Designing a minibinder for an IrrE N-terminal-like domain-containing protein

The surface that the binder covers on its target, an IrrE N-terminal-like domain-containing protein, is mostly helical. Leucines, valines and a phenylalanine form a hydrophobic patch, bordered by polar and charged side chains and a short loop.

Target sequence: MPNIPTPEQAELFALSVKKWQQVLSLGDWRIEKGSKPAKQAMASVEFTPNARLAVYRLGDFGAEKITPESIDRTALHELLHIFLHDLMVVSQDPKSSDDEIEMQEHRVINLLENLLFRNSNGGC

Starting binder, 70 residues in four helices: SNKILEEFLDAADETDDIEEIIEYIEEFILEANENERIVLEFLLEAAEGEDPEDLAKFVQKRIAEARLSR

In silico complex, binder last:
Amino acid sequence: MPNIPTPEQAELFALSVKKWQQVLSLGDWRIEKGSKPAKQAMASVEFTPNARLAVYRLGDFGAEKITPESIDRTALHELLHIFLHDLMVVSQDPKSSDDEIEMQEHRVINLLENLLFRNSNGGC
Amino acid sequence: SNKILEEFLDAADETDDIEEIIEYIEEFILEANENERIVLEFLLEAAEGEDPEDLAKFVQKRIAEARLSR
């Protein structure tokens, strides 16, 4: 059974995106909600650094309970892709495979998400 | 390769204790190469509770420095 954010929950997600955009100093980015759902993910982001443009999408949250907290954490996760992109590029080992780089980036994002969410909402 | 960073991430995945994560970062930084240190030093600042606005400035500074040294 699909677990899709309601229109009201999508509005909460958009507010969280604006909050984290400000917190992460991404004000020079245009971040917009896409019209199509995320494919087989709770959320996704596609971005073009040269254009400072990002499009996020919401999808099926699956077994994850949709709450203001899980919405806020998921929005942070998507914006961390944008925030860390250049850092991960400059720290890339040229000998690493594409799969190793992608997995390493995600592991760093997950750790950073936990650190930042702990500080902002008292989540533990 | 980013072997030291991967070993740190393996260790960090096994704990929820922020103080243990800080200790691991400080240990692994000593063995890390310059590329790995870029990420580890950033994660240390985040784990120590640095304000997100200052973290964003730190990231931009490190990116700029890395690009100039190339």

All structures and effects on binding described here come from computation, and none has been measured.

Initially, binder helices 3 and 4 cover the hydrophobic patch, helix 1 runs past target Gln104, Arg107 and Leu111, and the N-terminus reaches the target loop around Asp93. Each candidate is made from the template, the best design so far, and is compared with it.

The first candidate changes binder Ala46 to Gln in helix 3, where the alanine only grazes target Leu112, Leu115 and Asn119. Predicted binding is greatly reduced. No reliable placement of the binder emerges, so there are no new contacts to inspect. A longer, polar side chain probably fits poorly beside these leucines, which offer its amide little in exchange for lost water.

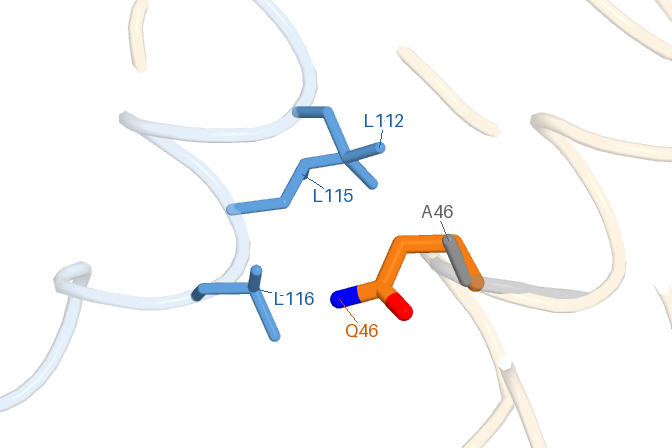
Ala46 to Gln is shown with the old side chain in gray, the new one in orange, and target Leu112, Leu115 and Leu116 in blue. The close-ups each come from a single predicted structure, whose polar contacts are dashed; the text follows the consensus of the predictions, so the two can differ.

In helix 1, binder Leu5 to Phe replaces a side chain that rests against target Gln104. The mutation is predicted to destabilize the complex. The ring meets target Val108 instead, and binder Asn2 loses its hydrogen bond to the backbone of target Ser91. The added bulk may disturb the neighboring N-terminus.

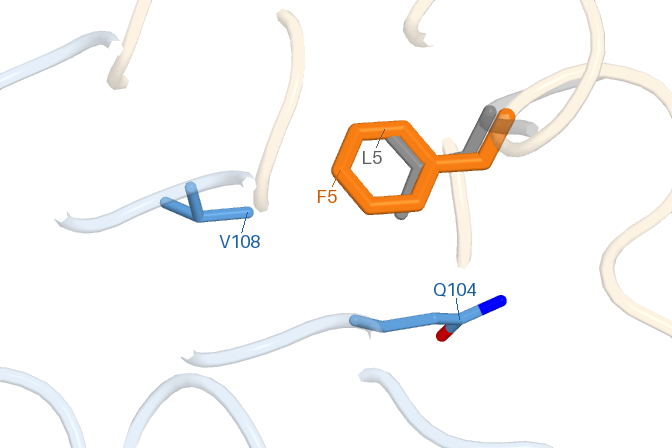
Leu5 to Phe is shown with target Gln104 and Val108.

Binder Asn2 to Ala alters the N-terminal loop. The asparagine lies against target Gln104 and hydrogen bonds to it and to the Ser91 backbone, while its own backbone bonds to target Asp93. The calculation strongly disfavors this candidate. Alanine makes only a backbone hydrogen bond to Gln104; elsewhere, binder Ser1 settles against Asp93 and binder Ile63 leaves target Val90. Losing the amide's bonds with little compensation plausibly contributes to the cost.

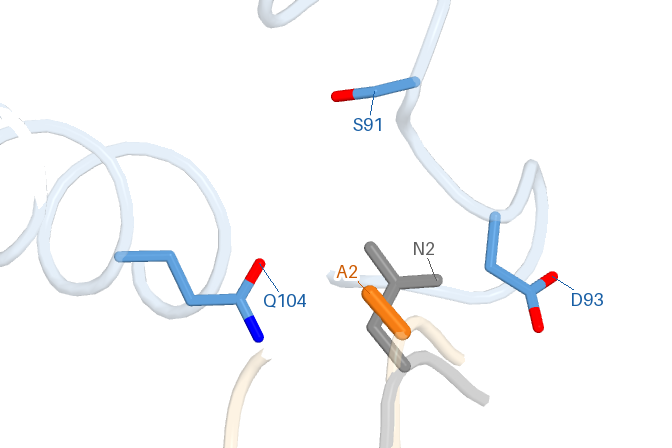
Asn2 to Ala is shown with target Ser91, Asp93 and Gln104.

On helix 4, binder Ile63 to Phe replaces a residue nestled against target Asp86, Leu87 and Val90. This change is expected to hurt. The binder shifts, the ring lies on target Phe83, and binder Phe42 parts from target Leu84 and Leu87. Contacts gained at target Leu112 and Leu115 apparently do not compensate, and the ring may simply be too large for the original site.

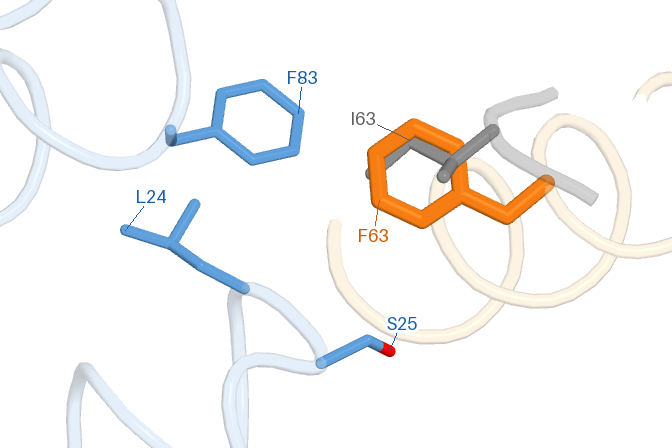
Ile63 to Phe is shown with target Leu24, Ser25 and Phe83, with the old binder overlaid on the new pose.

The next candidate changes binder Leu5 to Tyr, again replacing the leucine beside target Gln104. It is predicted to destabilize the complex severely. The calculation finds no dependable bound arrangement, which leaves the cause uncertain. Tyrosine has the bulk of phenylalanine plus a hydroxyl that needs a partner or water, and both may be hard to accommodate here.

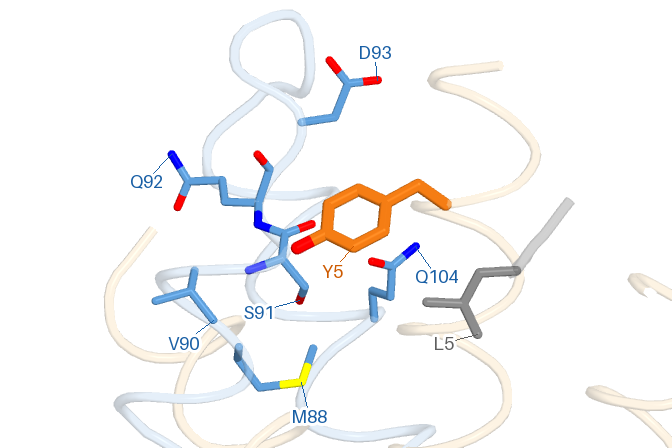
Leu5 to Tyr is overlaid on the template's pose, with target Met88, Val90, Ser91, Gln92, Asp93 and Gln104.

Binder Leu5 to Ile keeps the size of the side chain touching target Gln104 but moves its branch nearer the backbone. Predicted binding is reduced. Isoleucine still touches Gln104, binder Asn2 gains a hydrogen bond and packing with target Gln92, and binder Glu53 meets target Val23, so the contacts do not explain the loss. Taken together, the mutations at position 5 suggest that leucine's particular shape matters.

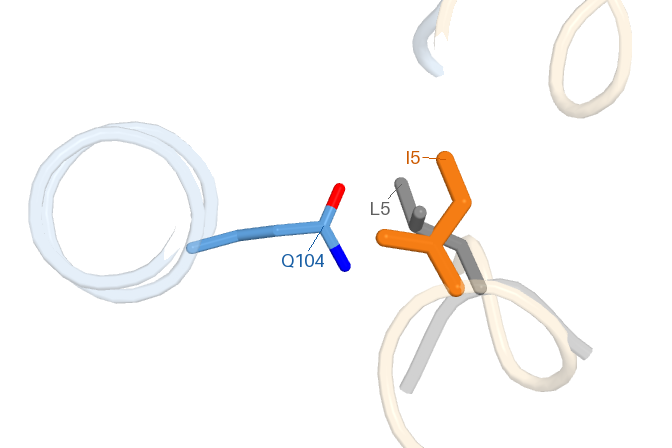
Leu5 to Ile is shown with target Gln104.

Two binder mutations now come together, Asn2 to His and Ala56 to Lys. Asn2 bonds to target Ser91, Asp93 and Gln104, while Ala56 in helix 4 sits against target Phe83. The pair is strongly disfavored by the calculation. In a shifted pose, the histidine merely brushes Ser91 and the lysine reaches target Val23. Despite added packing on target Leu112 and Leu115, binder Ser1, Leu5 and Phe42 lose contacts. Either the lost hydrogen bonds or a long, charged residue near the hydrophobic patch could be responsible.

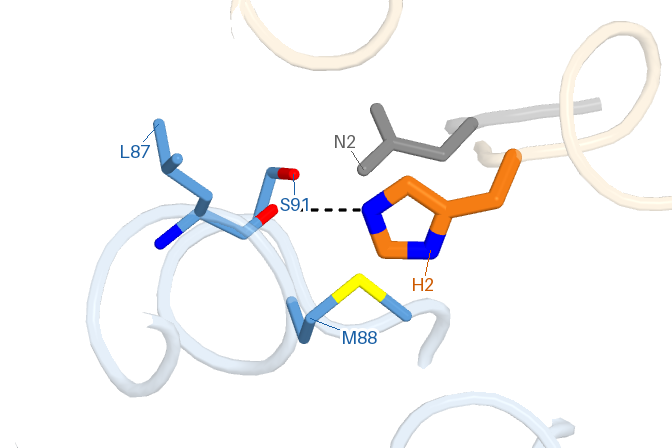
Asn2 to His is shown with target Leu87, Met88 and Ser91, with the old binder overlaid on the new pose.

At the tip of the chain, binder Ser1 to His changes a residue whose backbone hydrogen bonds to target Asp93. Predicted binding falls sharply. Histidine keeps that bond, and the only contact lost is between binder Ile63 and target Val90. So large an effect has no clear explanation in the contacts.

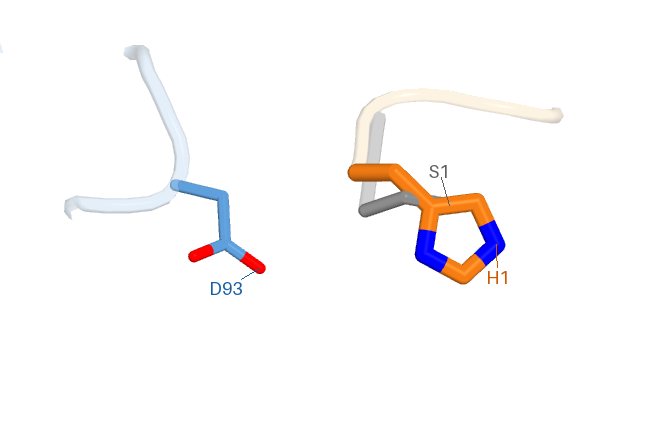
Ser1 to His is shown with target Asp93.

Another candidate combines binder Asn2 to Gly with Ala47 to Leu. Asn2 bonds to target Ser91, Asp93 and Gln104, and Ala47 in helix 3 touches target Leu115. Predicted binding is essentially unchanged, and the template is retained. Glycine makes no lasting contact and binder Ser1 releases Asp93, while the leucine stays on Leu115, joined by binder Ile21. Extra hydrophobic packing may offset the lost bonds, or glycine may be better tolerated than alanine; the pair cannot distinguish these readings.

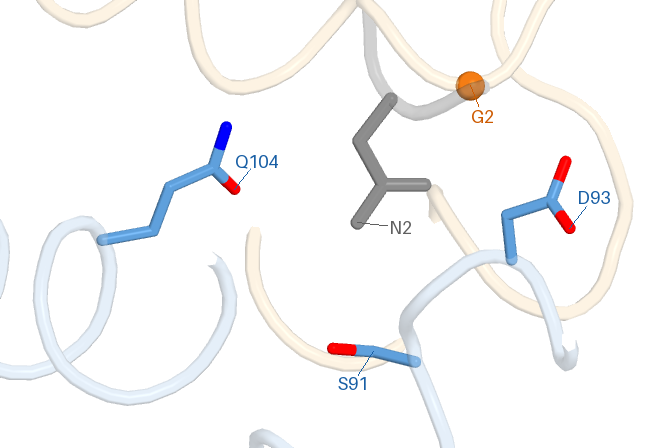
Asn2 to Gly is shown with target Ser91, Asp93 and Gln104.

Binder Ile63 to Glu puts a carboxylate in place of the side chain against target Asp86, Leu87 and Val90. The calculation disfavors it. Glutamate hydrogen bonds to target Ser25 as the binder shifts, rearranging its N-terminal contacts and separating its Phe42 from target Leu84. A negative charge is probably ill suited to a site made of nonpolar side chains and an aspartate.

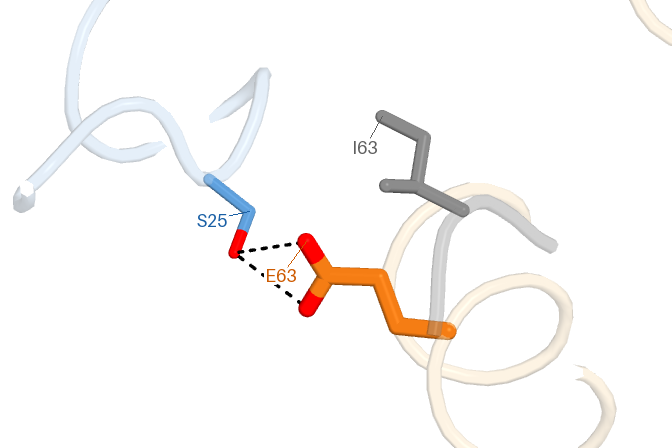
Ile63 to Glu is shown with target Ser25, with the old binder overlaid on the new pose.

Next, binder Leu9 to Thr accompanies Ala47 to Leu. Leu9 in helix 1 lies along target Arg107 and hydrogen bonds to it through the backbone, while Ala47 touches target Leu115. The combination is expected to hurt greatly, and it yields no trustworthy pose. Threonine is shorter and less favorable in a helix, making it a suspect, especially as Leu47 was tolerated alongside Gly2. Neither mutation is tested alone, however.

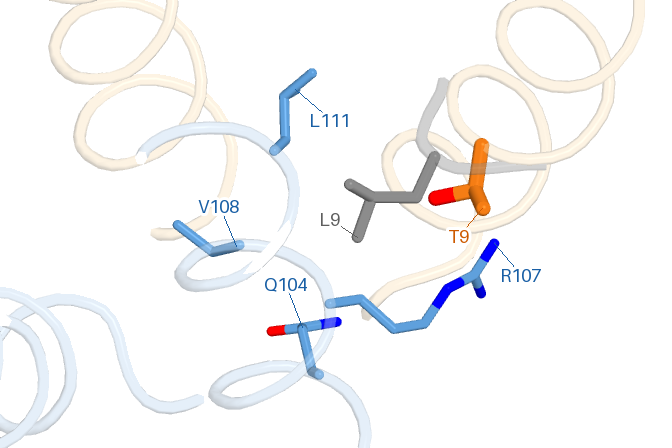
Leu9 to Thr is overlaid on the template's pose, with target Gln104, Arg107, Val108 and Leu111.

Also in helix 1, binder Glu6 to Asn is paired with Asp13 to Glu. Glu6 hardly reaches target Gln104 and Arg107, whereas Asp13 forms a salt bridge with Arg107. The pair is predicted to stabilize the complex, and this candidate becomes the template. Asn6 hydrogen bonds to Gln104 and Glu13 keeps the salt bridge, although binder Leu9 loses its backbone bond to Arg107. The gain may come from the new amide pairing, from glutamate's longer reach, or from both.

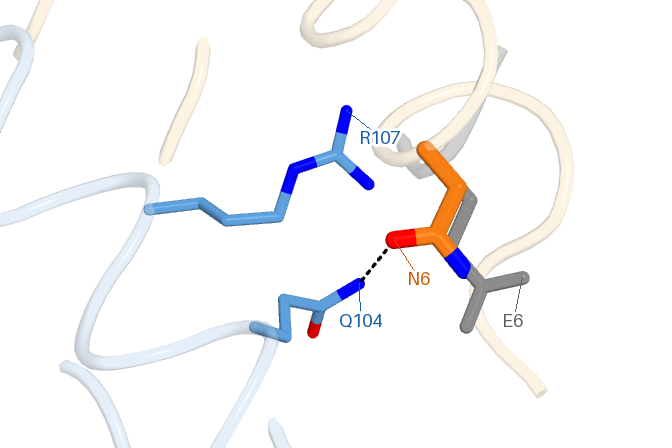
Glu6 to Asn is shown with target Gln104 and Arg107.

Binder Glu53 to Arg reverses a charge in helix 4, where the glutamate only skims target Val23 and Ser25. Predicted binding is improved, and Arg53 is carried forward. The arginine lies against Val23, and binder Val59 gains contact with target Leu87. Arginine's long hydrocarbon stem probably covers the valine while leaving its charged end in water.

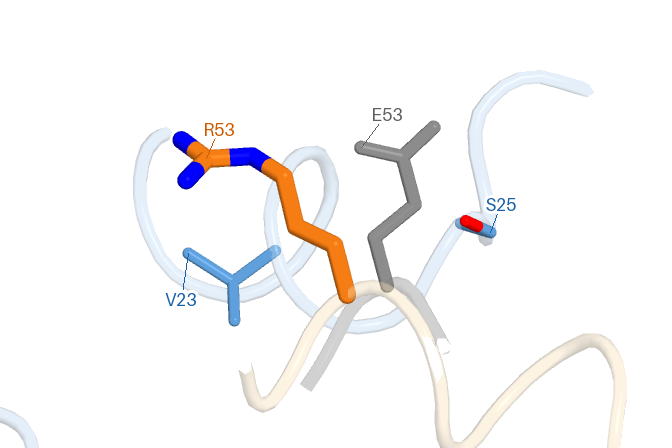
Glu53 to Arg is shown with target Val23 and Ser25.

Binder Ile63 to Val removes a carbon from the side chain facing target Asp86, Leu87 and Val90. The calculation is about neutral, so the template keeps isoleucine. Valine touches the same residues, suggesting that a compact, branched, nonpolar side chain supplies what phenylalanine and glutamate do not.

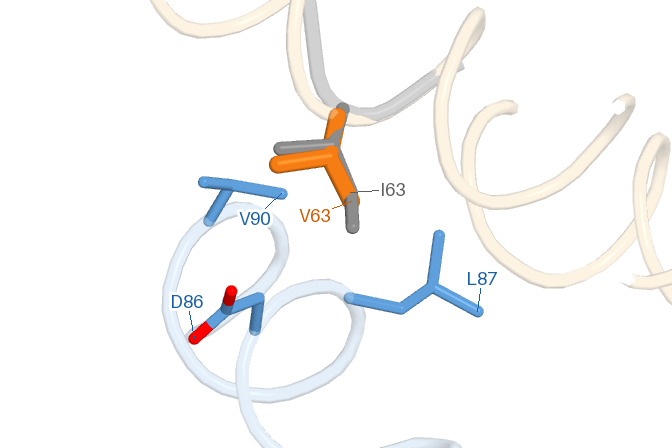
Ile63 to Val is shown with target Asp86, Leu87 and Val90.

One helical turn away, binder Val59 to Gln replaces a residue resting on target Phe83 and Leu87. This mutation is favored by the calculation and joins the template. Glutamine keeps those contacts, extends to target Leu84 and hydrogen bonds to the Phe83 backbone. Binder Ile38 also reaches target Val90, while binder Leu43 leaves target Leu111. A polar residue likely suits this hydrophobic spot because its stem packs and its amide finds a backbone partner.

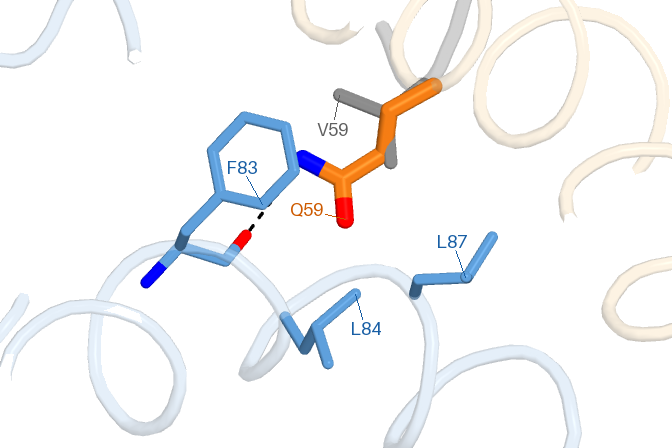
Val59 to Gln is shown with target Phe83, Leu84 and Leu87.

Binder Gln59 to Ala then shortens the side chain that bonds to the target Phe83 backbone and touches Phe83, Leu84 and Leu87. Predicted binding is reduced, so glutamine stays. Alanine scarcely reaches Phe83, and although binder Phe42 and Ala56 now meet that residue, binder Leu55 loses target Leu116. The result supports a role for glutamine's reach and hydrogen bond without separating the two.

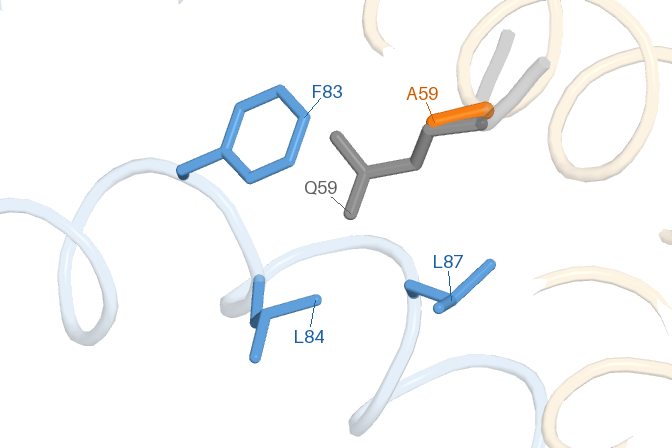
Gln59 to Ala is shown with target Phe83, Leu84 and Leu87.

The best design overall carries Glu6 to Asn, Asp13 to Glu, Glu53 to Arg and Val59 to Gln. Its predicted binding is greatly improved over the start, and its interface is modelled with confidence.

Final binder sequence: SNKILNEFLDAAEETDDIEEIIEYIEEFILEANENERIVLEFLLEAAEGEDPRDLAKFQQKRIAEARLSR

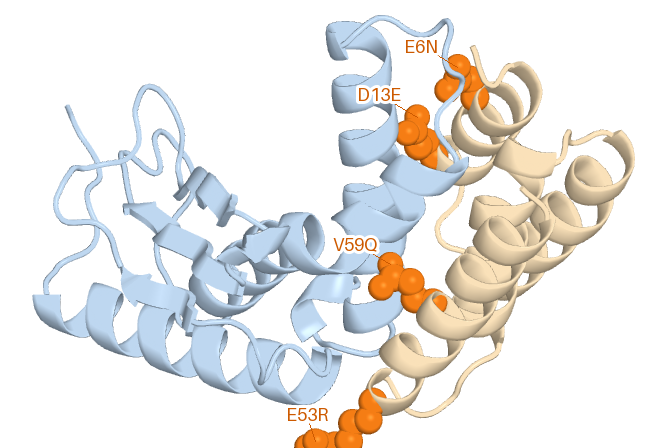
The whole final complex is shown with the target in pale blue, the binder in pale orange and the side chains that differ from the start as orange spheres.

For this target, the predictions favor a nonpolar binder face, here including Ile38, Val39, Phe42, Leu55 and Ile63, over the patch around target Phe83, Leu87, Val108 and Leu112. Binder position 63 suits isoleucine or valine, position 59 a glutamine that reaches the target backbone, and position 53 an arginine beside target Val23. At the polar edge, they favor binder Ser1 near target Asp93, binder Asn2, Leu5 and Asn6 around target Gln104, and binder Leu9, Asp10 and Glu13 around target Arg107, with Asn6 and Glu13 supported only as a pair.

The binder changes that the predictions advise against are glutamine at position 46, aromatic rings or isoleucine at 5, phenylalanine or glutamate at 63, histidine at 1 and alanine at 2, along with the pairs His2 with Lys56 and Thr9 with Leu47. Within the hydrophobic patch, they appear to reward a polar group when it finds a hydrogen bond partner while preserving the packing of the residue it replaces.